A nanobody against a RelE/ParE family toxin

The target is a RelE/ParE family toxin from a type II toxin-antitoxin system of Saprospirales. The starting nanobody covers a largely helical surface where hydrophobic side chains lie among charged ones. All structures and effects on binding described here come from computer prediction, not from experiment.

Target sequence: MALRLEWTERAIIHLEELLNYWEDRNASKTYSLKLYSWIQTALKLLSYYPKSGRKTDNKRLFKKTVKDYFIYYTFDTNTLTIIAIIDIRRDPEYLKKFENIKIRH

Starting nanobody: QVQLVESGGALVQPGGSLRLSCAASGFDISKDSMRWYRQAPGKEREWVAGMFYIGGYKSYEDSVKGRFTISRDDARNTVYLQMNSLKPEDTAVYYCNVRKNGHYWGQGTQVTVSS

Backbone model:
């Protein structure tokens, strides 16, 4: 049985920002919609196999790579929660700091 | 041709309510992110609220959370901003915005909150 997907406000803002970036750069929604489709496919798989992502130093936080982005998420018995979507190429110290953020169940 | 026309701005007392409308033409509002911005005299235009084209997710600037609500009516191709508990600092020209292959803006509608 697939977990329910939930998005934090932060993750929604991140998704909008990354799609806007590509839409502005390309003057088209073509790539941004493909990228979103790949994200949806990855999230669908994670909803069935939530432990298939990579663990971070924070025991509760997992990450999955989709193209140039880490999708950070947590899960419990019923729900997979998308916490953030962050460019893999961000400053390593920023990524490290983010991965130590407290996560509530 | 993409066009946005705001309406509903008025003079209102503190604590009052207004509903702004943004009538859109030339595109389907359900396919694009729709946003409200505002600009007070002598200040930069600032984002107020948005409705993301994916999932219809709504977002708000911190100072308006709990007081303002963005919504849309797909049949009328219109976006709304319900503004409750208005304060003098909400006084501004309010602009509707859509991001497609670029940004499109309406002419704005004036909201004045004063005794």
């Amino acid at each position: 049985m697939a977990l329910r997907l939930e998005w934090t406000e932060r993750a929604i803002i991140h998704l909008e920002e990354l799609l806007n970036y590509w839409e502005d750069r390309n003057a088209s929604k073509t790539y941004s919609l493909k990228l979103y489709s790949w994200i949806q496919t990855a999230l669908k798989l994670l909803s069935y196999y939530p432990k298939s992502g990579r663990k971070t130093d924070n025991k509760r936080l997992f990450k999955k790579t989709v193209k140039d982005y880490f999708i950070y998420y947590t899960f419990d018995t019923n729900t997979l929660t998308i916490i953030a979507i962050i460019d893999i190429r961000r400053d390593p110290e920023y990524l490290k700091k983010f991965e130590n953020i407290k996560i509530r169940h | 041709q993409v066009q946005l026309v705001e309406s509903g701005g008025a003079l209102v007392q503190p604590g009052g309510s207004l509903r702004l409308s943004c009538a859109a033409s030339g595109f389907d509002i359900s396919k694009d992110s729709m946003r409200w911005y505002r600009q007070a005299p002598g200040k930069e235009r600032e984002w107020v609220a948005g409705m993301f084209y994916i999932g219809g997710y709504k977002s708000y600037e911190d100072s308006v959370k709990g007081r303002f609500t963005i919504s849309r009516d797909d049949a009328r191709n219109t976006v709304y901003l319900q503004m409750n508990s208005l304060k003098p600092e909400d006084t501004a020209v309010y602009y509707c915005n859509v991001r497609k292959n670029g940004h499109y803006w309406g002419q704005g509608t004036q909201v004045t909150v004063s005794s």

Both chains are numbered sequentially, without an antibody numbering scheme. The binder's CDR2 loop initially covers target I12, L15, L19, L33 and Y36, while salt bridges reach target E9, E16, D24 and K29. Each candidate mutates the parent sequence, meaning the best binder so far, and is compared with it.

1. The first candidate is S33V/I54L/K100I. In the binder, S33 of CDR1 grazes target E16, I54 of CDR2 rests against target L19 and Y36, and K100 of CDR3 has no stable partner. It ranks lower than the parent sequence. No reliable binding geometry emerges, and the loss cannot be assigned to any one mutation.

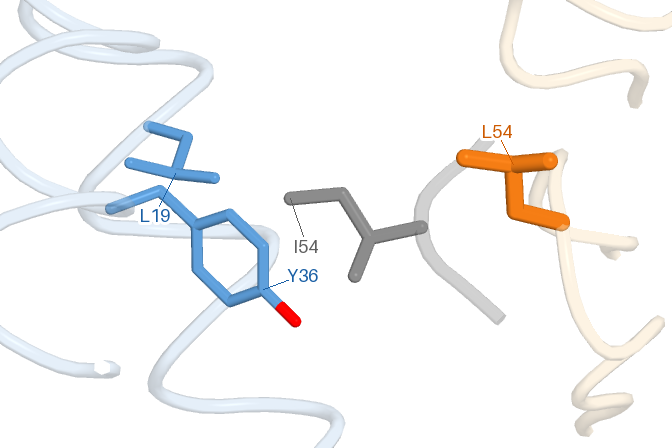
I54L near target L19 and Y36, with the variant overlaid on the earlier pose, the old side chain in gray, the new one in orange and target residues in blue. Here and below, any dashes link polar atoms that lie close in one sampled model; the text goes by what most predictions agree on, which may be fewer bonds.

2. Y57I replaces a CDR2 tyrosine that leans on target I12. Predicted affinity decreases, and the complex becomes too uncertain to read contacts from. Isoleucine is still hydrophobic, but it may lack the ring's reach in this arrangement.

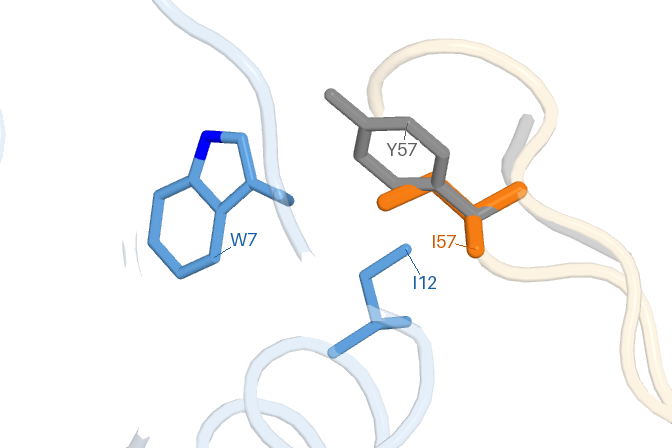
Y57I beside target W7 and I12, with the variant overlaid on the earlier pose.

3. R99L removes a CDR3 arginine that lies against target N20, hydrogen-bonds to it and forms a salt bridge with target D24. The mutation is predicted to be harmful, leaving the binder without a dependable placement. Leucine can make neither polar interaction, which plausibly matters while CDR3 faces these residues.

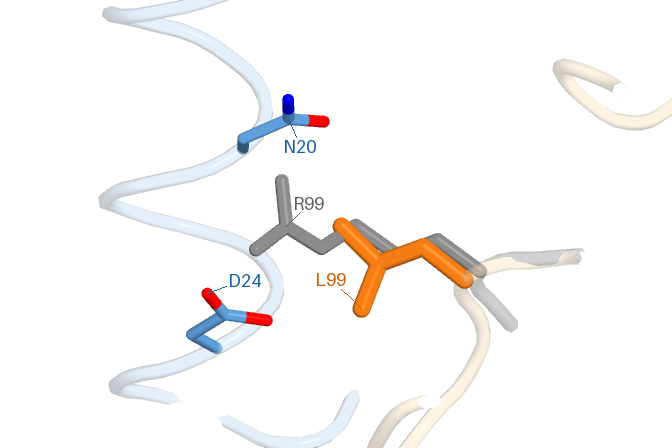
R99L with target N20 and D24, the variant superimposed on the earlier pose.

4. R35H/N101Q changes the CDR1 arginine paired with target E16 and the CDR3 asparagine touching target A27. The modelled interaction stays about as strong, and the parent sequence is kept. H35 holds E16 by a hydrogen bond instead of a salt bridge, and Q101 keeps the A27 contact while adding a hydrogen bond to its backbone. Binder Y53 also meets target K29, and the backbone of binder Y60 hydrogen-bonds to target E9. These additions may offset the lost charge pair.

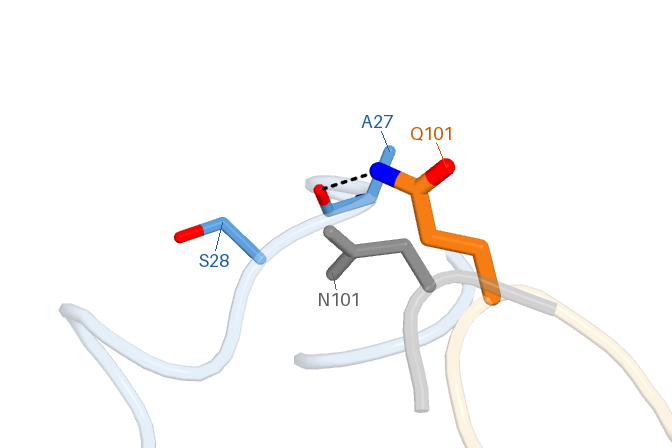
N101Q next to target A27 and S28.

5. In S33T/I54V/Y57R, the old residues are the serine brushing target E16, the isoleucine on target L19 and Y36, and the tyrosine on target I12. The modelled interaction gets weaker, with no trustworthy geometry. Valine offers less hydrophobic surface and arginine brings charge to a nonpolar contact, so either could contribute, as could the threonine.

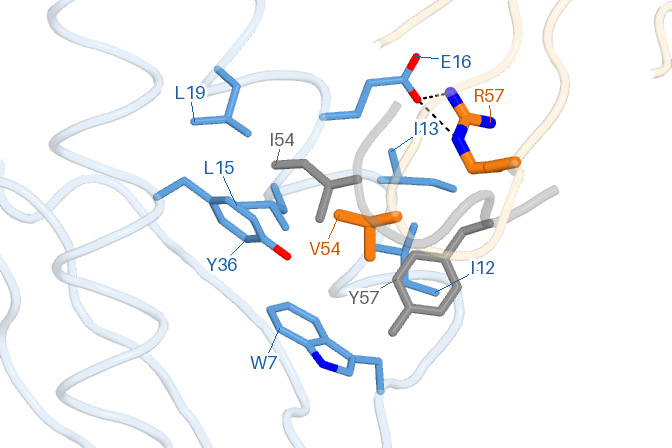
I54V and Y57R among target W7, I12, I13, L15, E16, L19 and Y36.

6. F52Y/R99K/N101V alters the CDR2 phenylalanine seated on target L15, E16 and L19, the arginine bound to target N20 and D24, and the asparagine at target A27. This candidate ranks lower, and its placement is unresolved. An added hydroxyl may be awkward against leucines, and lysine keeps arginine's charge without its hydrogen-bonding geometry, but neither effect is isolated.

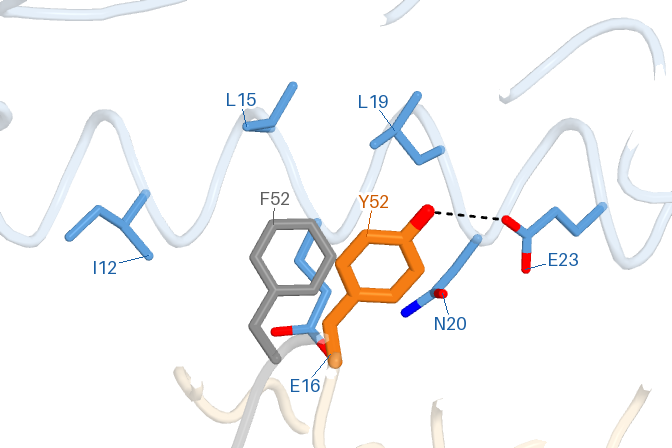
F52Y with target I12, L15, E16, L19, N20 and E23.

7. Y53M/Y57N replaces two CDR2 tyrosines. Y53 hydrogen-bonds to target E23 and lies against it and target L33, while Y57 covers target I12. Predicted affinity decreases, and no clear binding mode remains. Losing both rings probably strips too much surface from the interface.

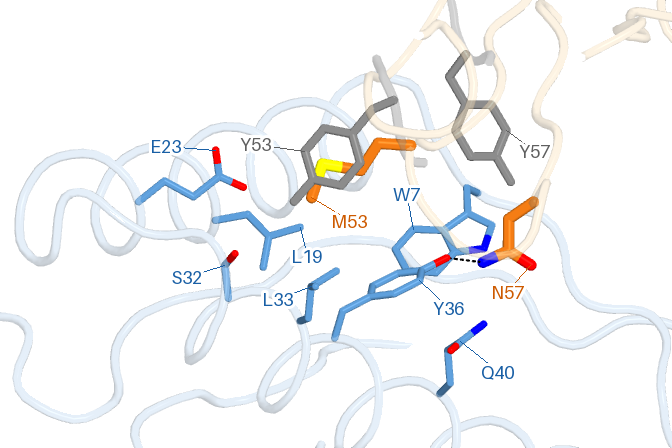
Y53M and Y57N with target W7, L19, E23, S32, L33, Y36 and Q40.

8. I54L now appears alone, at the residue touching target L19 and Y36. It is predicted to be harmful, and the binder's position becomes uncertain. Leucine and isoleucine have the same size but branch at different carbons, so shape seems to matter with these neighbours.

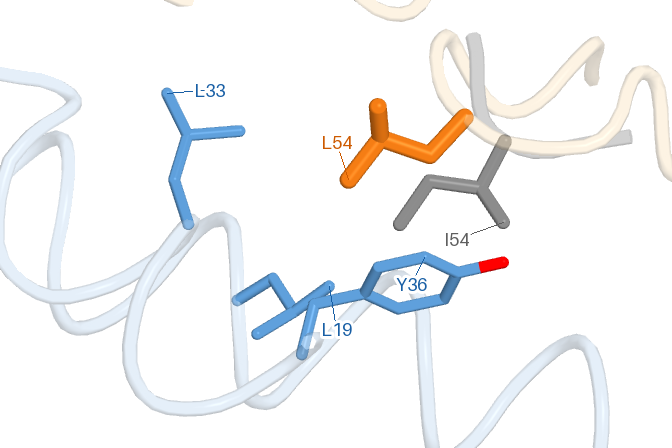
I54L near target L19, L33 and Y36.

9. R99N puts a short, neutral amide in place of the arginine engaging target N20 and D24. The modelled interaction gets weaker and yields no reliable contacts. As with leucine, the salt bridge is impossible, suggesting that this orientation relies on arginine's charge and reach.

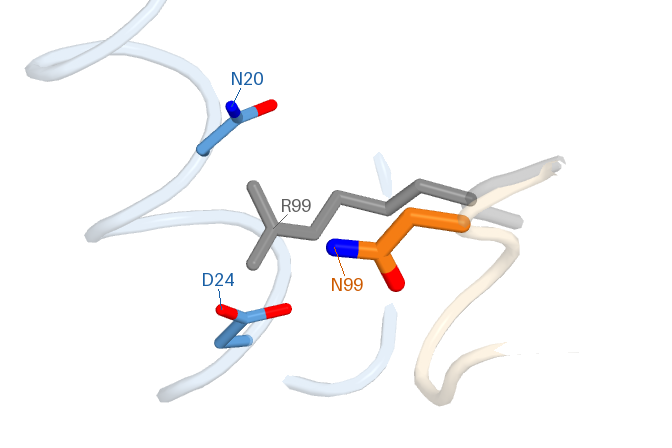
R99N with target N20 and D24, the variant overlaid on the earlier pose.

10. R35V/Y53F/R99P affects the salt bridge to target E16, the hydrogen bond to target E23 and the bonds to target N20 and D24, respectively. The candidate ranks lower, without a well-defined complex. None of the replacement side chains can supply those polar interactions, and proline may also distort CDR3.

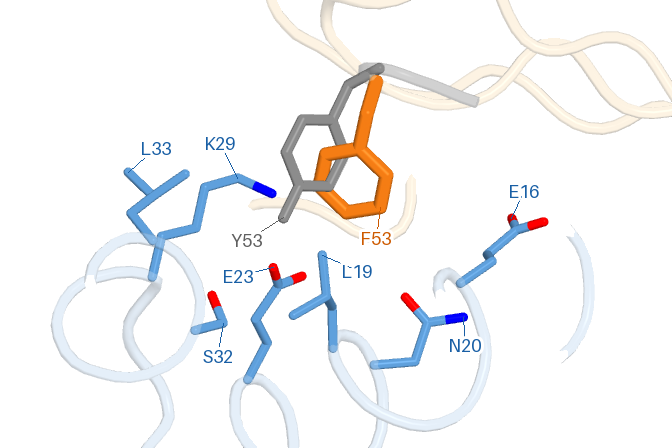
Y53F with target E16, L19, N20, E23, K29, S32 and L33, the variant superimposed on the earlier pose.

11. I54L/Y57I combines two CDR2 mutations, at the isoleucine on target L19 and Y36 and the tyrosine on target I12. Predicted affinity increases, although each was harmful alone in the predictions, and this becomes the parent sequence. The binder shifts: L54 keeps Y36 but leaves L19, and I57 touches target W7 as well as I12. Binder F52 gains target I12 and Y36, and framework W47 meets target E9. Meanwhile binder D32 loses its salt bridge to target K29, and binder Y53 lets go of target E23. Together the mutations apparently allow a hydrophobic fit that neither supports separately.

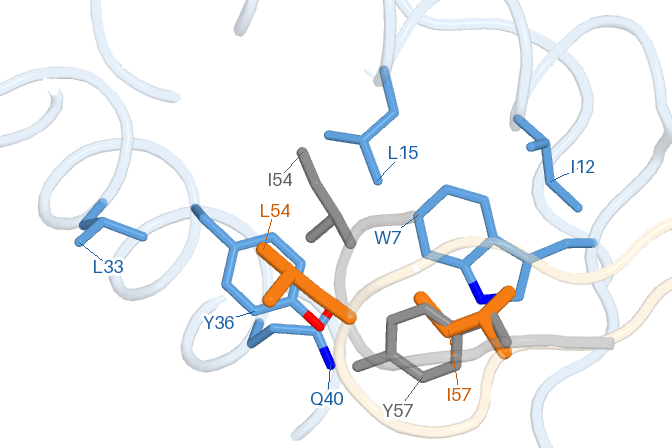
Y57I and I54L with target W7, I12, L15, L33, Y36 and Q40, the old binder overlaid on the new pose.

12. K58T shortens a CDR2 lysine that only skims target I12. The mutation is predicted to be helpful and is carried forward. T58 makes just glancing contact with target W7 and I12, which does not explain the gain.

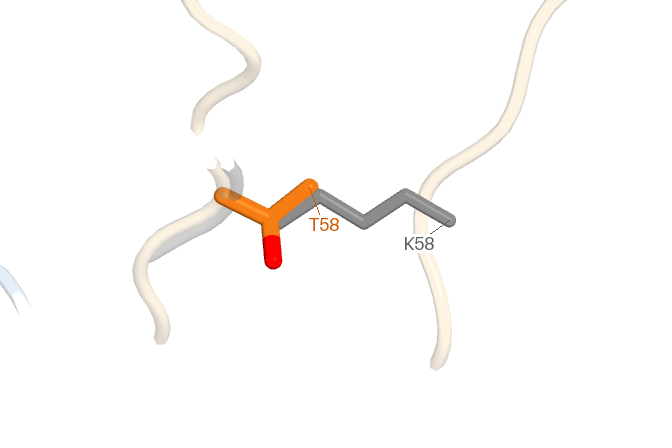
K58T, with no target residue close enough to be drawn.

13. D28T/S33V/R99N spans CDR1 and CDR3. Binder D28 has no lasting target contact, while in the shifted complex S33 hydrogen-bonds to target E16 and R99 pairs with target E17. The modelled interaction gets stronger, and all three mutations join the parent sequence. V33 nestles against target I12 and E16, N99 only brushes E16, and T28 remains without a partner. The backbone of binder G55 gains a hydrogen bond to target Y36, and binder S59 meets target W7. Valine may extend the hydrophobic patch, and arginine may matter less now that it has left N20 and D24, but the credit cannot be divided.

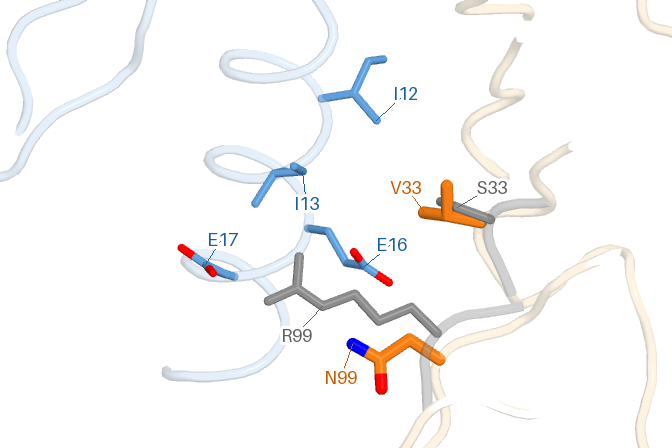
S33V and R99N with target I12, I13, E16 and E17.

14. V33I adds one carbon to the valine sitting against target I12 and E16. Predicted affinity decreases sharply. I33 touches the same two residues, so the contacts alone do not account for the drop; the space may simply be too tight for anything larger than valine.

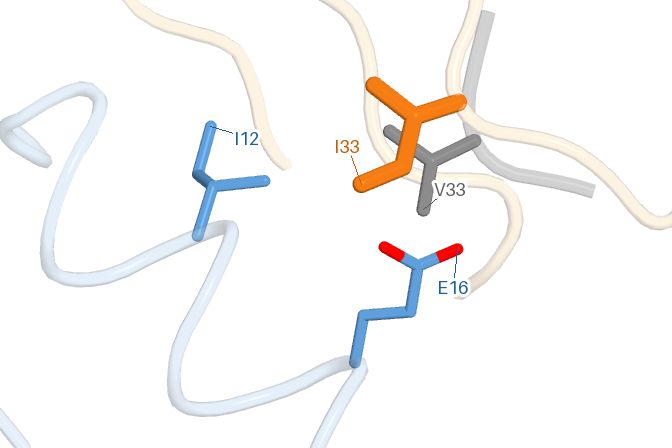
V33I against target I12 and E16.

15. V33F/L54I puts a ring in place of that valine and restores isoleucine where leucine meets target Y36. It ranks far lower. Both new residues keep their predecessors' partners, but binder G55 loses its hydrogen bond to Y36 and binder S59 loses contact with target I12. Crowding at position 33 would agree with the previous candidate, though L54I may share responsibility.

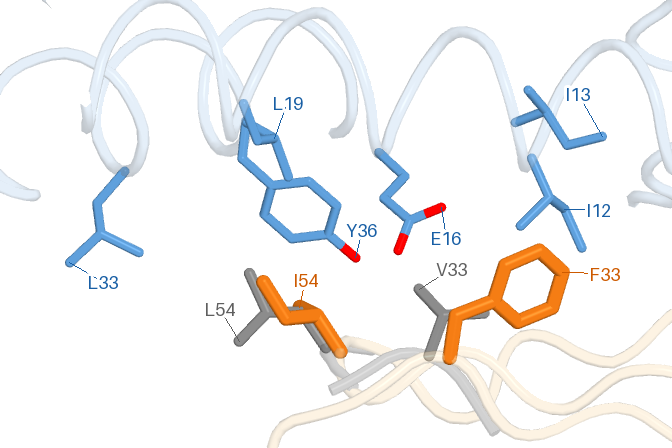
V33F and L54I with target I12, I13, E16, L19, L33 and Y36.

16. F52Y/L54E changes the phenylalanine on target L15, E16 and L19 and the leucine on target Y36. The modelled interaction gets much weaker, and the binder has no credible placement. Putting a hydroxyl and a negative charge into a largely hydrophobic contact is probably costly, although their separate effects are unknown.

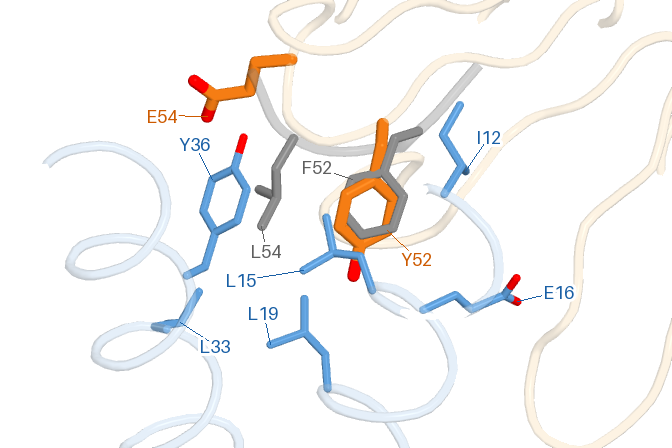
F52Y and L54E with target I12, L15, E16, L19, L33 and Y36.

The best design is candidate 13, carrying D28T/S33V/I54L/Y57I/K58T/R99N. It ranks far higher than the starting nanobody, and its predicted interface is of moderate confidence.

Final nanobody: QVQLVESGGALVQPGGSLRLSCAASGFTISKDVMRWYRQAPGKEREWVAGMFYLGGITSYEDSVKGRFTISRDDARNTVYLQMNSLKPEDTAVYYCNVNKNGHYWGQGTQVTVSS

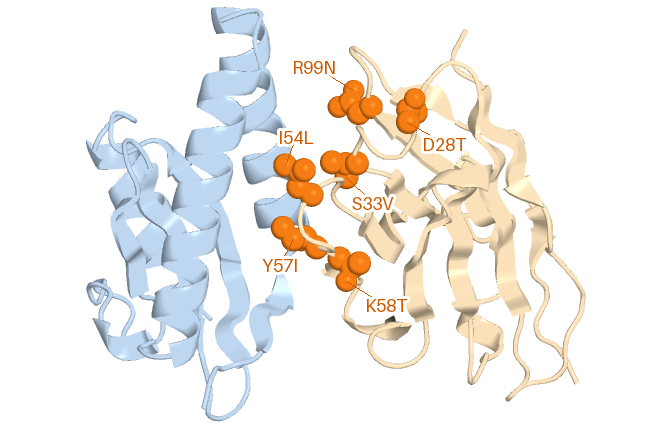
The whole final complex, with the target in pale blue, the binder in pale orange and side chains that differ from the start as orange spheres.

For this target, the predictions favor a closely fitted hydrophobic surface centred on CDR2. That means phenylalanine at binder position 52 on target L15, E16 and L19, leucine at 54 on target Y36, and isoleucine at 57 on target W7, I12 and Y36, with the last two introduced together. At position 33 they favor a small side chain, valine, against target I12 and E16.

Polar contacts surround this core in the model. Binder R35 and K65 form salt bridges with target E16 and E6, the backbone of binder G55 hydrogen-bonds to target Y36, and binder S59 hydrogen-bonds to the backbone of target W7 and E9. Binder W47 also rests on E9. Threonine is preferred to lysine at 58, and arginine at 99 appears dispensable only after the binder shifts. The predictions argue against enlarging position 33, making 52 and 54 more polar together, or assuming that a mutation behaves the same way once its neighbours change.